# Minibinder designs against a Bacillota nicotinamidase

Target, nicotinamidase from Bacillota: MFKSILIIDCQNDFISGSLACDNGEIAVKNIINLLNINKDLKVFYSLDWHSENNKSFKINGGIWPVHCVANRFGAKLEESFYKELQHKNHSPNNKKILFLKGKNDHIEEYSAYEGENILGNKINEVLDKDVIVCGIASEFCVKETVEDLIRNGFNVKLYIDGVAYVNKKEHEKTLNNLREQGAKFI

Starting binder: SVSDEEWKELAIAILSAAEAAFEAGDRELSKALFRLFAKEPSKYEEGASRVDADEVRREINRLQQ

The two are predicted to dock like this:
Amino acid sequence: MFKSILIIDCQNDFISGSLACDNGEIAVKNIINLLNINKDLKVFYSLDWHSENNKSFKINGGIWPVHCVANRFGAKLEESFYKELQHKNHSPNNKKILFLKGKNDHIEEYSAYEGENILGNKINEVLDKDVIVCGIASEFCVKETVEDLIRNGFNVKLYIDGVAYVNKKEHEKTLNNLREQGAKFI
Amino acid sequence: SVSDEEWKELAIAILSAAEAAFEAGDRELSKALFRLFAKEPSKYEEGASRVDADEVRREINRLQQ
């Protein structure tokens, strides 16, 4: 049976920008290798995508520095996904497989579960029930997305080598917690 | 123990310091401060304690020297 993969928030602000995580470059390299050897995976990308008015930002009453502002470099998917993928069906040049979250200025939306593509489809409507998850960061967007998927009856396999994190100890605690909730690791 | 408002003030202090370090070109300091921010107990850990605000402020100062 063909499987879906959800690649969460592999964006410049989380890899090399103001909110750079540990292992981001390595995780992206591992994800690209996985896609290149698995032509038949259905690929979906989530992107954090804010206006400057997002209430999660410190300037607007939240805690976060400004990040992943729509159409800025920090919000763009890391360039290796445009340059190093060997199979056209995996390419983020197809905007239908890009799912944006965090557009509602009044909520803090970590989970990709309700992310929407250019056609208005939600990610939870297009994923197969058997789904591989990876991306950035295990303690935040990855955790919240996996929890939403599990609560809604998805079978989740977390591709560990494709996950970046902010703090390694907290990453390990988070992985253990997700396994207890029913996630499998690959 | 730390109230929710004290936690928010502490989170802002840590993340603002990380942003300032990044803008000054100090990638190592910026990442160290972001790691400090992420030490928060998971919402799923039973018995987890709130962050000691004075200890975090001391660590921010130590990292910025």

All structures and binding outcomes here are predictions from computer models, not measurements.

Design 1. Binder lysine 43 was changed to arginine and tyrosine 44 to leucine. Both sat in helix 2 without steady target contact. All told, the variant was predicted to bind about as well as the parent sequence, which was kept. Neither new side chain engaged the target, which probably explains the tolerance, although binder Lys31 gained a contact with target Ala20.

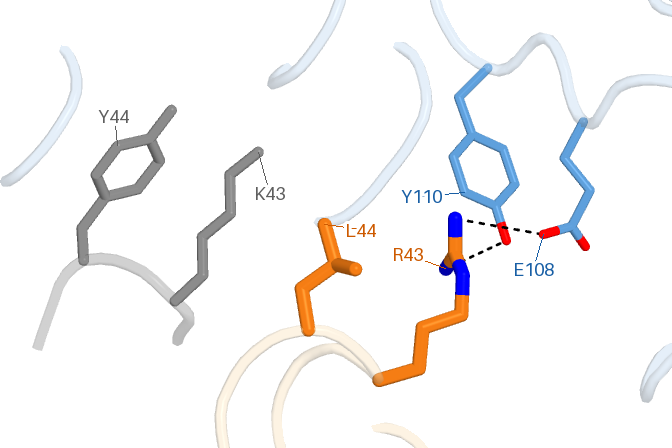
Lysine 43 to arginine and tyrosine 44 to leucine near target Glu108 and Tyr110, with the old binder laid onto the new pose (old side chains gray, new ones orange, target residues blue). Only one of the repeated predictions is pictured each time, with dashes for its possible hydrogen bonds; a bond that most other predictions lack is treated as absent in the text.

Design 2. Leucine 15 became phenylalanine, serine 16 arginine and lysine 39 arginine. In binder helix 1, Leu15 had rested against target Ile63, Trp64 and Pro65, and Ser16 had hydrogen-bonded to target Lys58. Binder Lys39 had only grazed target Asn167 and Glu170. Predicted target engagement fell far below that of the parent sequence, and no reliable pose emerged. The ring may have crowded the leucine's site, or Arg16 may have repelled target Lys58.

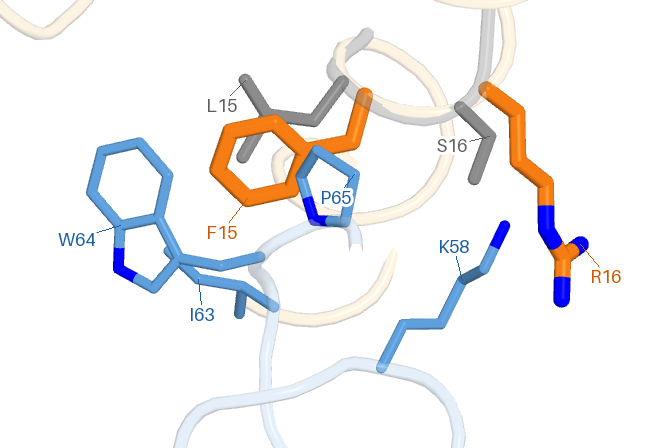
Leucine 15 to phenylalanine and serine 16 to arginine, laid onto the earlier pose beside target Lys58, Ile63, Trp64 and Pro65.

Design 3. The mutations were lysine 31 to glutamine, glutamate 40 to isoleucine and glutamine 64 to lysine. Binder Lys31, in helix 2, had formed a salt bridge with target Asp22, while Glu40 had brushed target Glu170 and Gln64 had no steady contact. With these in place, predicted binding was far weaker, and the binder could not be placed with confidence. Neutral glutamine cannot form that salt bridge, making it the likeliest cause.

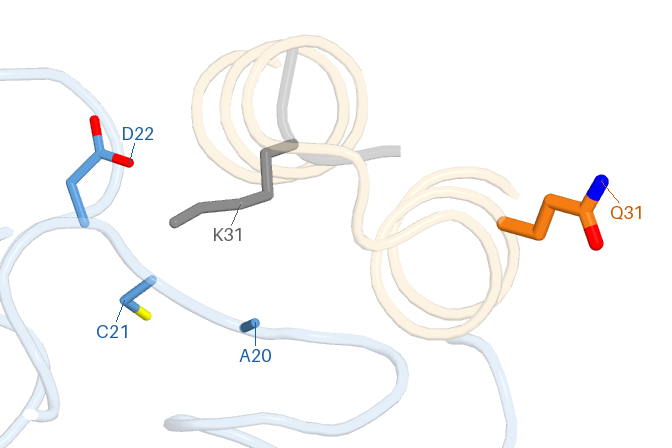
Lysine 31 to glutamine, laid onto the earlier pose beside target Ala20, Cys21 and Asp22.

Design 4. In binder helix 1, isoleucine 12 became valine and alanine 18 methionine. Ile12 had lain against target Lys58 and Ile63, and Ala18 had made no steady contact. The pair strengthened predicted binding, and this became the parent sequence. Val12 kept the isoleucine's partners, Met18 reached target Leu19 and Pro65, and binder Lys8 added a contact with target Gly62. The long, flexible methionine plausibly covered nonpolar surface beyond alanine's reach, though neither mutation was tested alone.

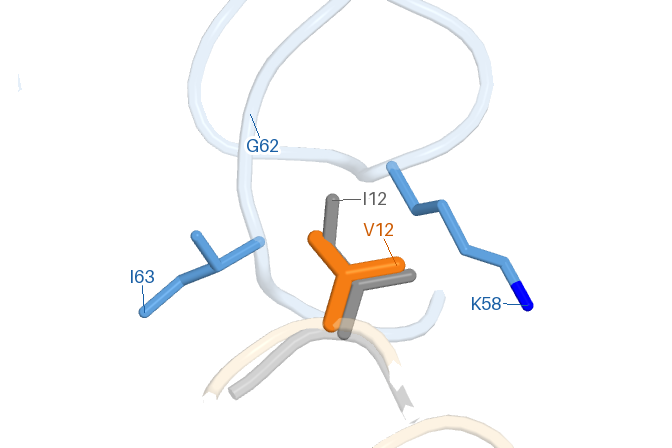
Isoleucine 12 to valine beside target Lys58, Gly62 and Ile63.

Design 5. Glutamate 19 was changed to valine and phenylalanine 22 to asparagine, both in binder helix 1. Glu19 had paired with target Lys58 and touched target Pro65, while Phe22 had covered target Gly17 and Ser18. Compared with the parent sequence, the mutations produced looser predicted binding. Val19 kept only the Pro65 contact, and Asn22 made no steady contact. Binder Trp7 also lost target Ile63, and Met18 lost target Leu19. Removing the charge pair and the ring may both have mattered.

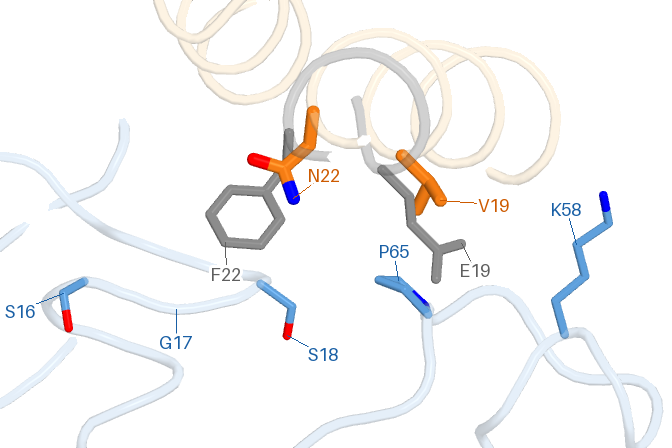
Glutamate 19 to valine and phenylalanine 22 to asparagine beside target Gly17, Ser18, Lys58 and Pro65.

Design 6. Serine 16 became glutamate, glutamate 19 tyrosine and phenylalanine 34 valine. Binder Ser16 and Glu19 had both engaged target Lys58, and Phe34, in helix 2, had nestled among target Leu19, Ala20, Trp64 and Val166. The mutant's predicted binding was greatly diminished, with no dependable pose. Valine may have been too short for that hydrophobic patch, but the changes around target Lys58 could also have been responsible.

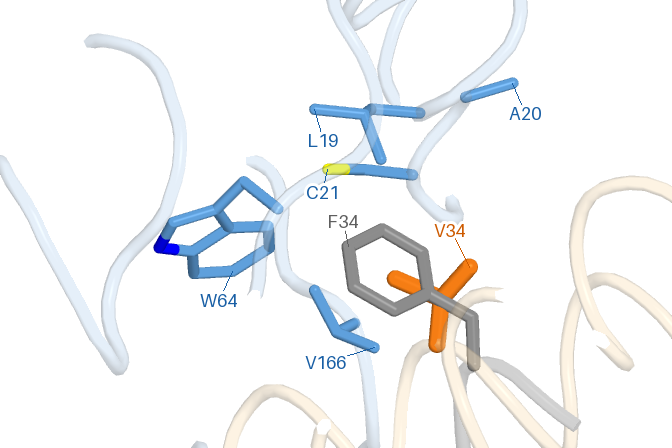
Phenylalanine 34 to valine, laid onto the earlier pose among target Leu19, Ala20, Trp64 and Val166.

Design 7. In binder helix 2, arginine 35 became asparagine and phenylalanine 37 leucine. Arg35 had made a salt bridge with target Asp22 and a backbone hydrogen bond to target Asn167. Phe37 had sat against target Ile63, Trp64 and Phe140. All told, the variant was predicted to bind far more weakly, and its placement was uncertain. Asparagine lacks arginine's charge and reach, and leucine probably filled the largely aromatic site less well.

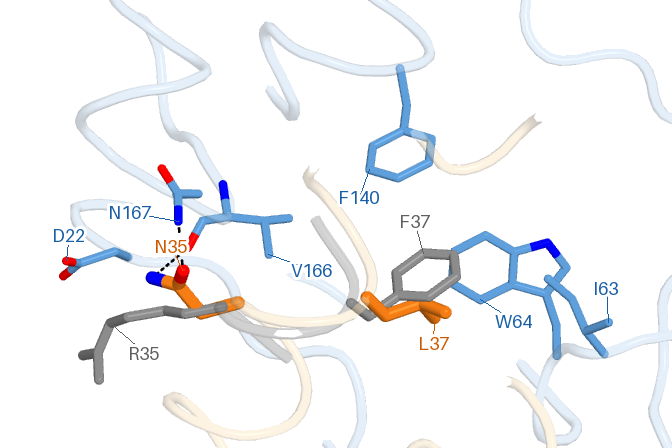
Arginine 35 to asparagine and phenylalanine 37 to leucine beside target Asp22, Ile63, Trp64, Phe140 and Asn167.

Design 8. Lysine 8 went to serine, lysine 31 to tyrosine and phenylalanine 34 to tyrosine. Binder Lys8 had hydrogen-bonded to the backbone of target Gly61 and touched Gly62. Binder Lys31 had met target Ala20 and Asp22, and Phe34 had occupied the patch between target Leu19 and Val166. The predicted effect on target engagement was a large reduction, leaving no trustworthy pose. Possible causes were serine's short reach, the missing charge at 31 and a polar hydroxyl pushed into nonpolar surroundings at 34.

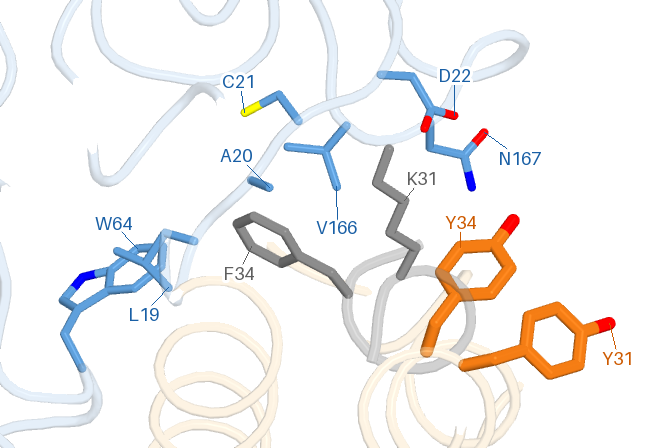
Phenylalanine 34 and lysine 31 each to tyrosine, laid onto the earlier pose beside target Leu19, Ala20, Asp22, Trp64 and Val166.

Design 9. Binder arginine 35 and phenylalanine 37 both became tryptophan. The arginine had bridged to target Asp22, and the phenylalanine had leaned on target Ile63, Trp64 and Phe140. With the tryptophans in place, binding was expected to be far weaker than for the parent sequence, and no convincing pose was found. As in design 7, the charge at 35 was gone, so any crowding at 37 could not be judged separately.

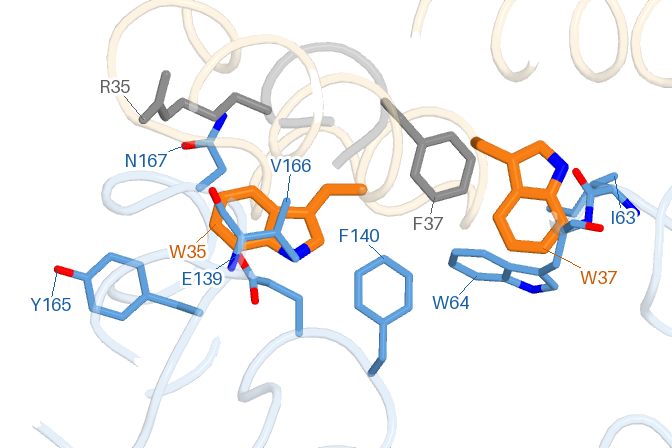
Phenylalanine 37 and arginine 35 each to tryptophan, laid onto the earlier pose beside target Ile63, Trp64, Phe140 and Asn167.

Design 10. Glutamate 40 became proline and proline 41 histidine in binder helix 2, and asparagine 61 became alanine in helix 3. None had steady target contact in the parent sequence. The mutations strengthened predicted binding and were carried forward. His41 now met target Phe140, while Pro40 and Ala61 made no steady contact. Binder Ala38 gained target Asn167 and Glu170, and Arg27 hydrogen-bonded to the backbone of target Ser16, although Trp7 lost target Ile63. The histidine ring may have suited its aromatic neighbor, and shifting the proline may have reseated the helix.

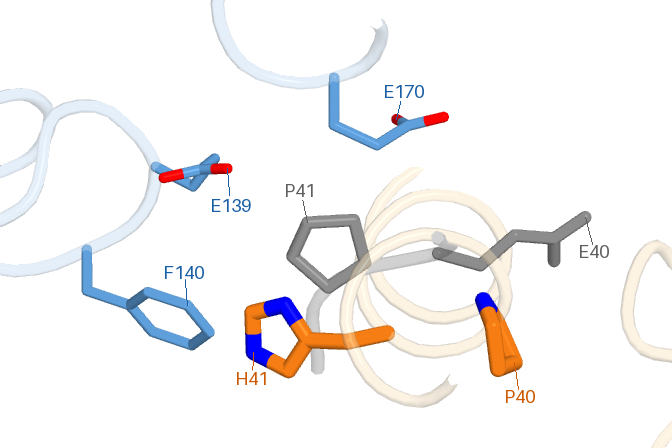
Proline 41 to histidine and glutamate 40 to proline beside target Glu139, Phe140 and Glu170.

Design 11. Glutamate 19 was changed to arginine and alanine 38 to proline. Binder Glu19 had paired with target Lys58, and Ala38 had fitted against target Val166, Asn167 and Glu170. Relative to the parent sequence, these produced far looser computed binding and no reliable pose. Arginine would set a positive charge against the target lysine, and proline, lacking a backbone NH, could have distorted helix 2 at the interface.

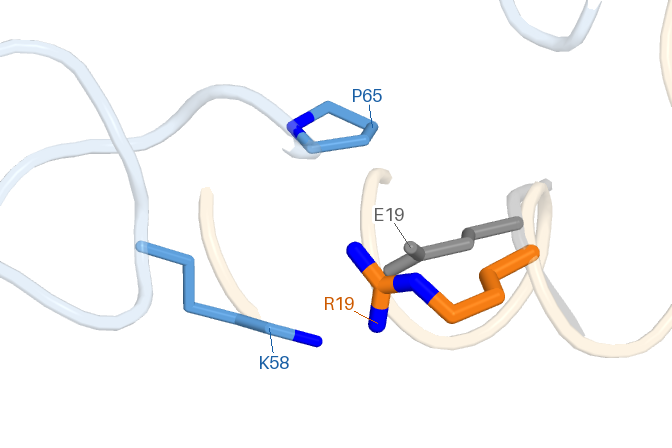
Glutamate 19 to arginine, laid onto the earlier pose beside target Lys58 and Pro65.

Design 12. Phenylalanine 34 became leucine and glutamate 45 lysine. Binder Phe34 had contacted target Leu19, Ala20, Trp64 and Val166. Binder Glu45 had formed a salt bridge with target Lys143 while lying near the like-charged Glu144. The mutant's predicted binding was roughly preserved, and the parent sequence stayed. Leu34 retained target Leu19 and Val166, and Lys45 paired with target Glu144. Leucine may have been an adequate hydrophobic substitute, or the new charge pairing may have offset its lost contacts.

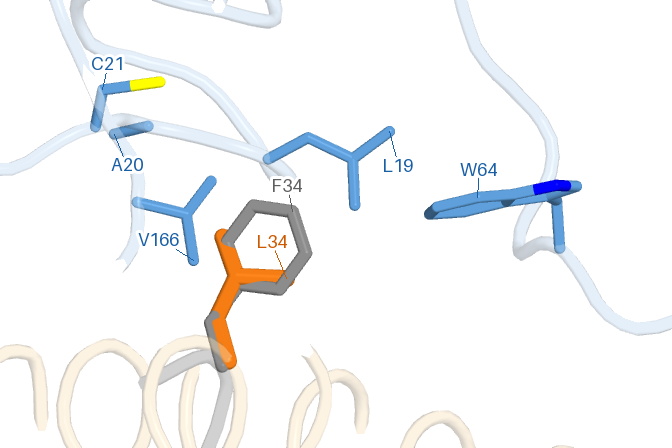
Phenylalanine 34 to leucine among target Leu19, Ala20, Trp64 and Val166.

Design 13. Serine 1 and alanine 48, both in binder loops, became glycine, and glutamine 64, in helix 3, became leucine. None had steady target contact. All told, the variant was predicted to bind more strongly, and it became the parent sequence. The new residues made no steady contact either, so the contacts did not explain the gain.

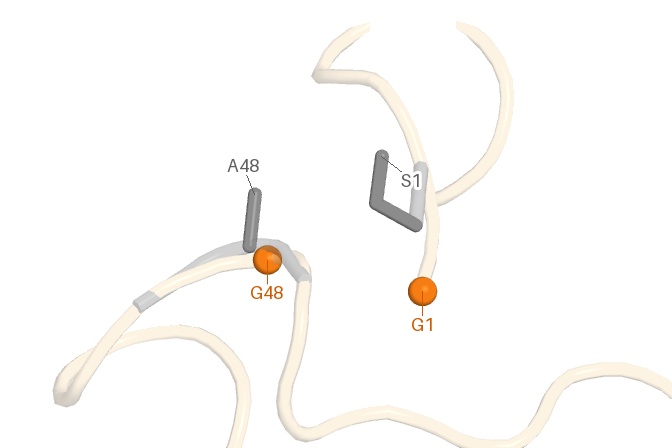
Serine 1 and alanine 48 each to glycine, with no target residue close enough to be drawn.

Design 14. Arginine 35 and phenylalanine 37 became tryptophan, and alanine 38 became leucine. In binder helix 2, these had respectively engaged target Asp22 and Asn167, the patch around target Trp64, and target Val166, Asn167 and Glu170. Modeled target engagement was sharply reduced, and the pose was uncertain. The tryptophan pair had already fared badly in design 9, so the result said little about leucine at 38.

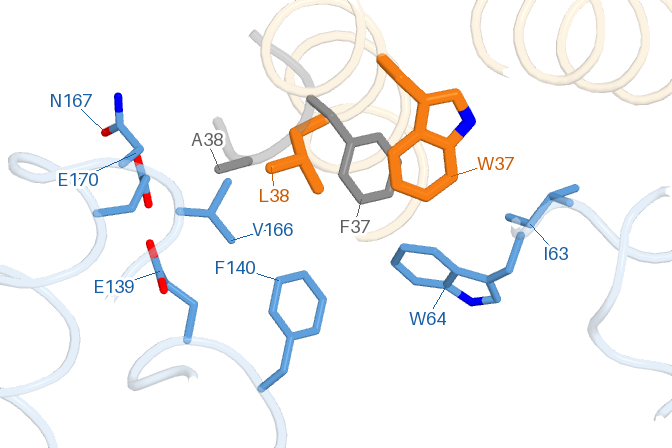
Phenylalanine 37 to tryptophan and alanine 38 to leucine beside target Trp64, Phe140, Val166, Asn167 and Glu170.

Design 15. Along binder helix 1, lysine 8 became arginine, serine 16 alanine and phenylalanine 22 leucine. Lys8 and Ser16 had hydrogen-bonded to the target's Gly61 backbone and Lys58, respectively, and Phe22 had covered target Gly17 and Ser18. With these mutations, predicted binding was far weaker. Arg8 made no steady contact, Ala16 only skimmed Lys58, and Leu22 kept just Ser18. Binder Leu15 gained target Pro65, but Ala11, Val12 and Met18 lost target Ile63, Lys58 and Leu19, respectively. Losing the hydrogen bonds and the ring probably loosened the whole helix.

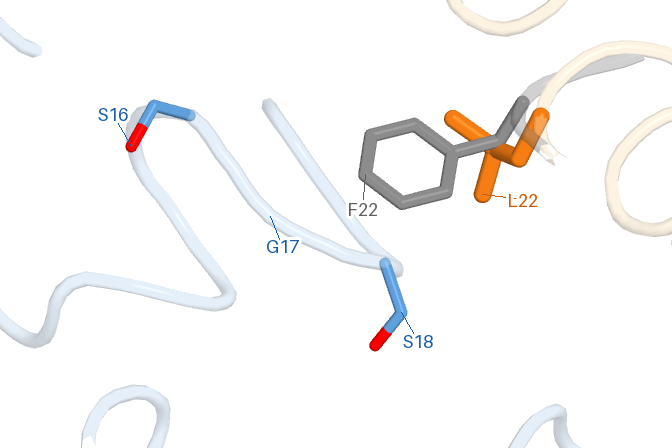
Phenylalanine 22 to leucine beside target Ser16, Gly17 and Ser18.

Design 16. Arginine 35 became glutamine, phenylalanine 37 isoleucine and alanine 38 lysine. Binder Arg35 had held target Asp22 and Asn167, Phe37 target Ile63, Trp64 and Phe140, and Ala38 target Val166, Asn167 and Glu170. The mutations greatly weakened predicted binding. Gln35 kept the backbone hydrogen bond but not the salt bridge, Ile37 touched only Trp64, and Lys38 met only Glu170, forming a salt bridge. Contacts also shifted along helix 1, and binder Lys31 and Lys39 lost target Ala20 and Glu170, respectively. The new charge pair apparently could not replace the old one and the lost packing.

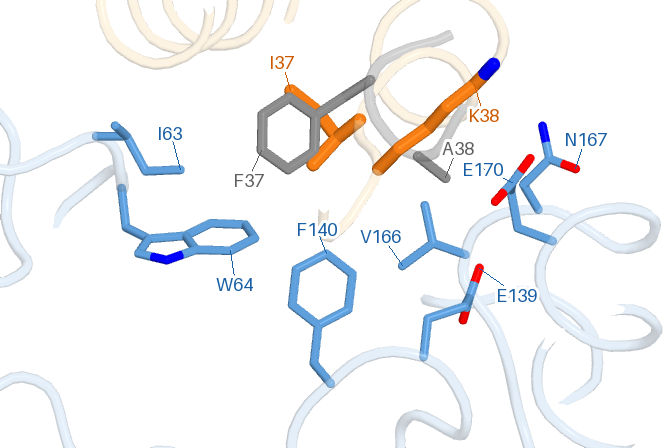
Alanine 38 to lysine and phenylalanine 37 to isoleucine beside target Ile63, Trp64, Phe140, Val166 and Glu170.

Design 17. Binder phenylalanine 22 and histidine 41 both became tyrosine. Phe22 had lain over target Gly17 and Ser18, and His41 against target Phe140. Compared with the parent sequence, the pair produced roughly equivalent predicted binding and was not adopted. Each tyrosine kept its predecessor's partners, suggesting that both sites accepted a different flat ring.

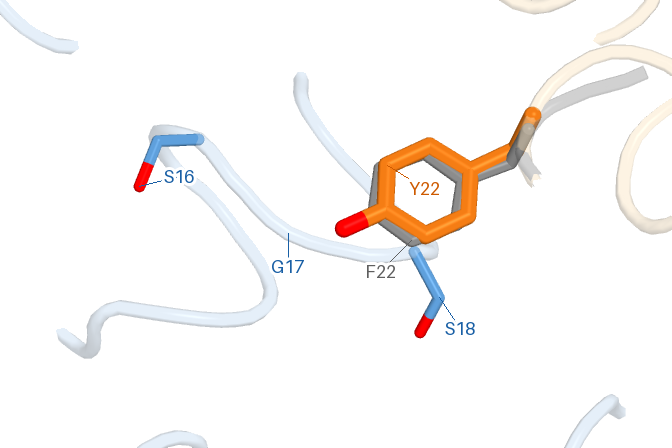
Phenylalanine 22 to tyrosine beside target Ser16, Gly17 and Ser18.

The best overall was design 13, which also carried the mutations of designs 4 and 10. It had a confidently modeled interface and was predicted to bind far better than the starting binder.

Final binder: GVSDEEWKELAVAILSAMEAAFEAGDRELSKALFRLFAKPHSKYEEGGSRVDADEVRREIARLLQ

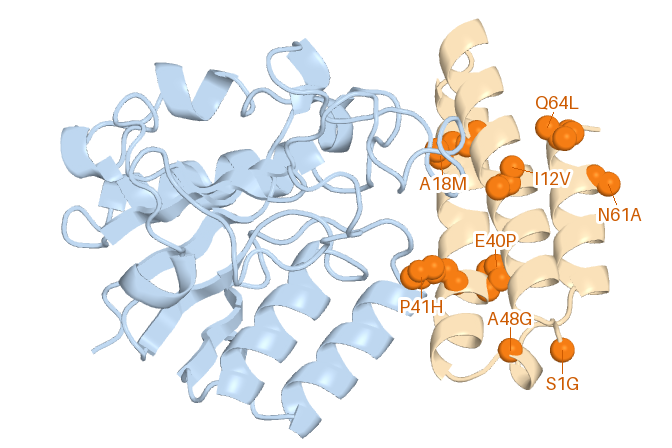
The final complex, with the target pale blue, the binder pale orange and side chains that differ from the start as orange spheres.

The predictions favored hydrophobic side chains from binder helices 1 and 2 over the target's Leu19, Ile63, Trp64, Pro65, Phe140 and Val166, though mutations always came in groups and single-position preferences remain inferences. On the binder, that meant alanine at 11, valine at 12, leucine at 15, methionine at 18, phenylalanine or perhaps leucine at 34, phenylalanine at 37 and a small alanine at 38. Rings suited positions 22 and 41, with tyrosine tolerated at both.

Among polar contacts, the models favored binder Lys31 and Arg35 facing target Asp22, Lys8 reaching the target's Gly61 backbone, and Ser16 meeting target Lys58. Binder Glu19 was also favored, although in the final model it retained only its contact with target Pro65. Position 45 appeared to accept either charge. The predictions argued against removing the positive charge at 31 or 35, placing arginine near target Lys58, shrinking the ring at 22, replacing Phe37, and putting proline or a large side chain at 38.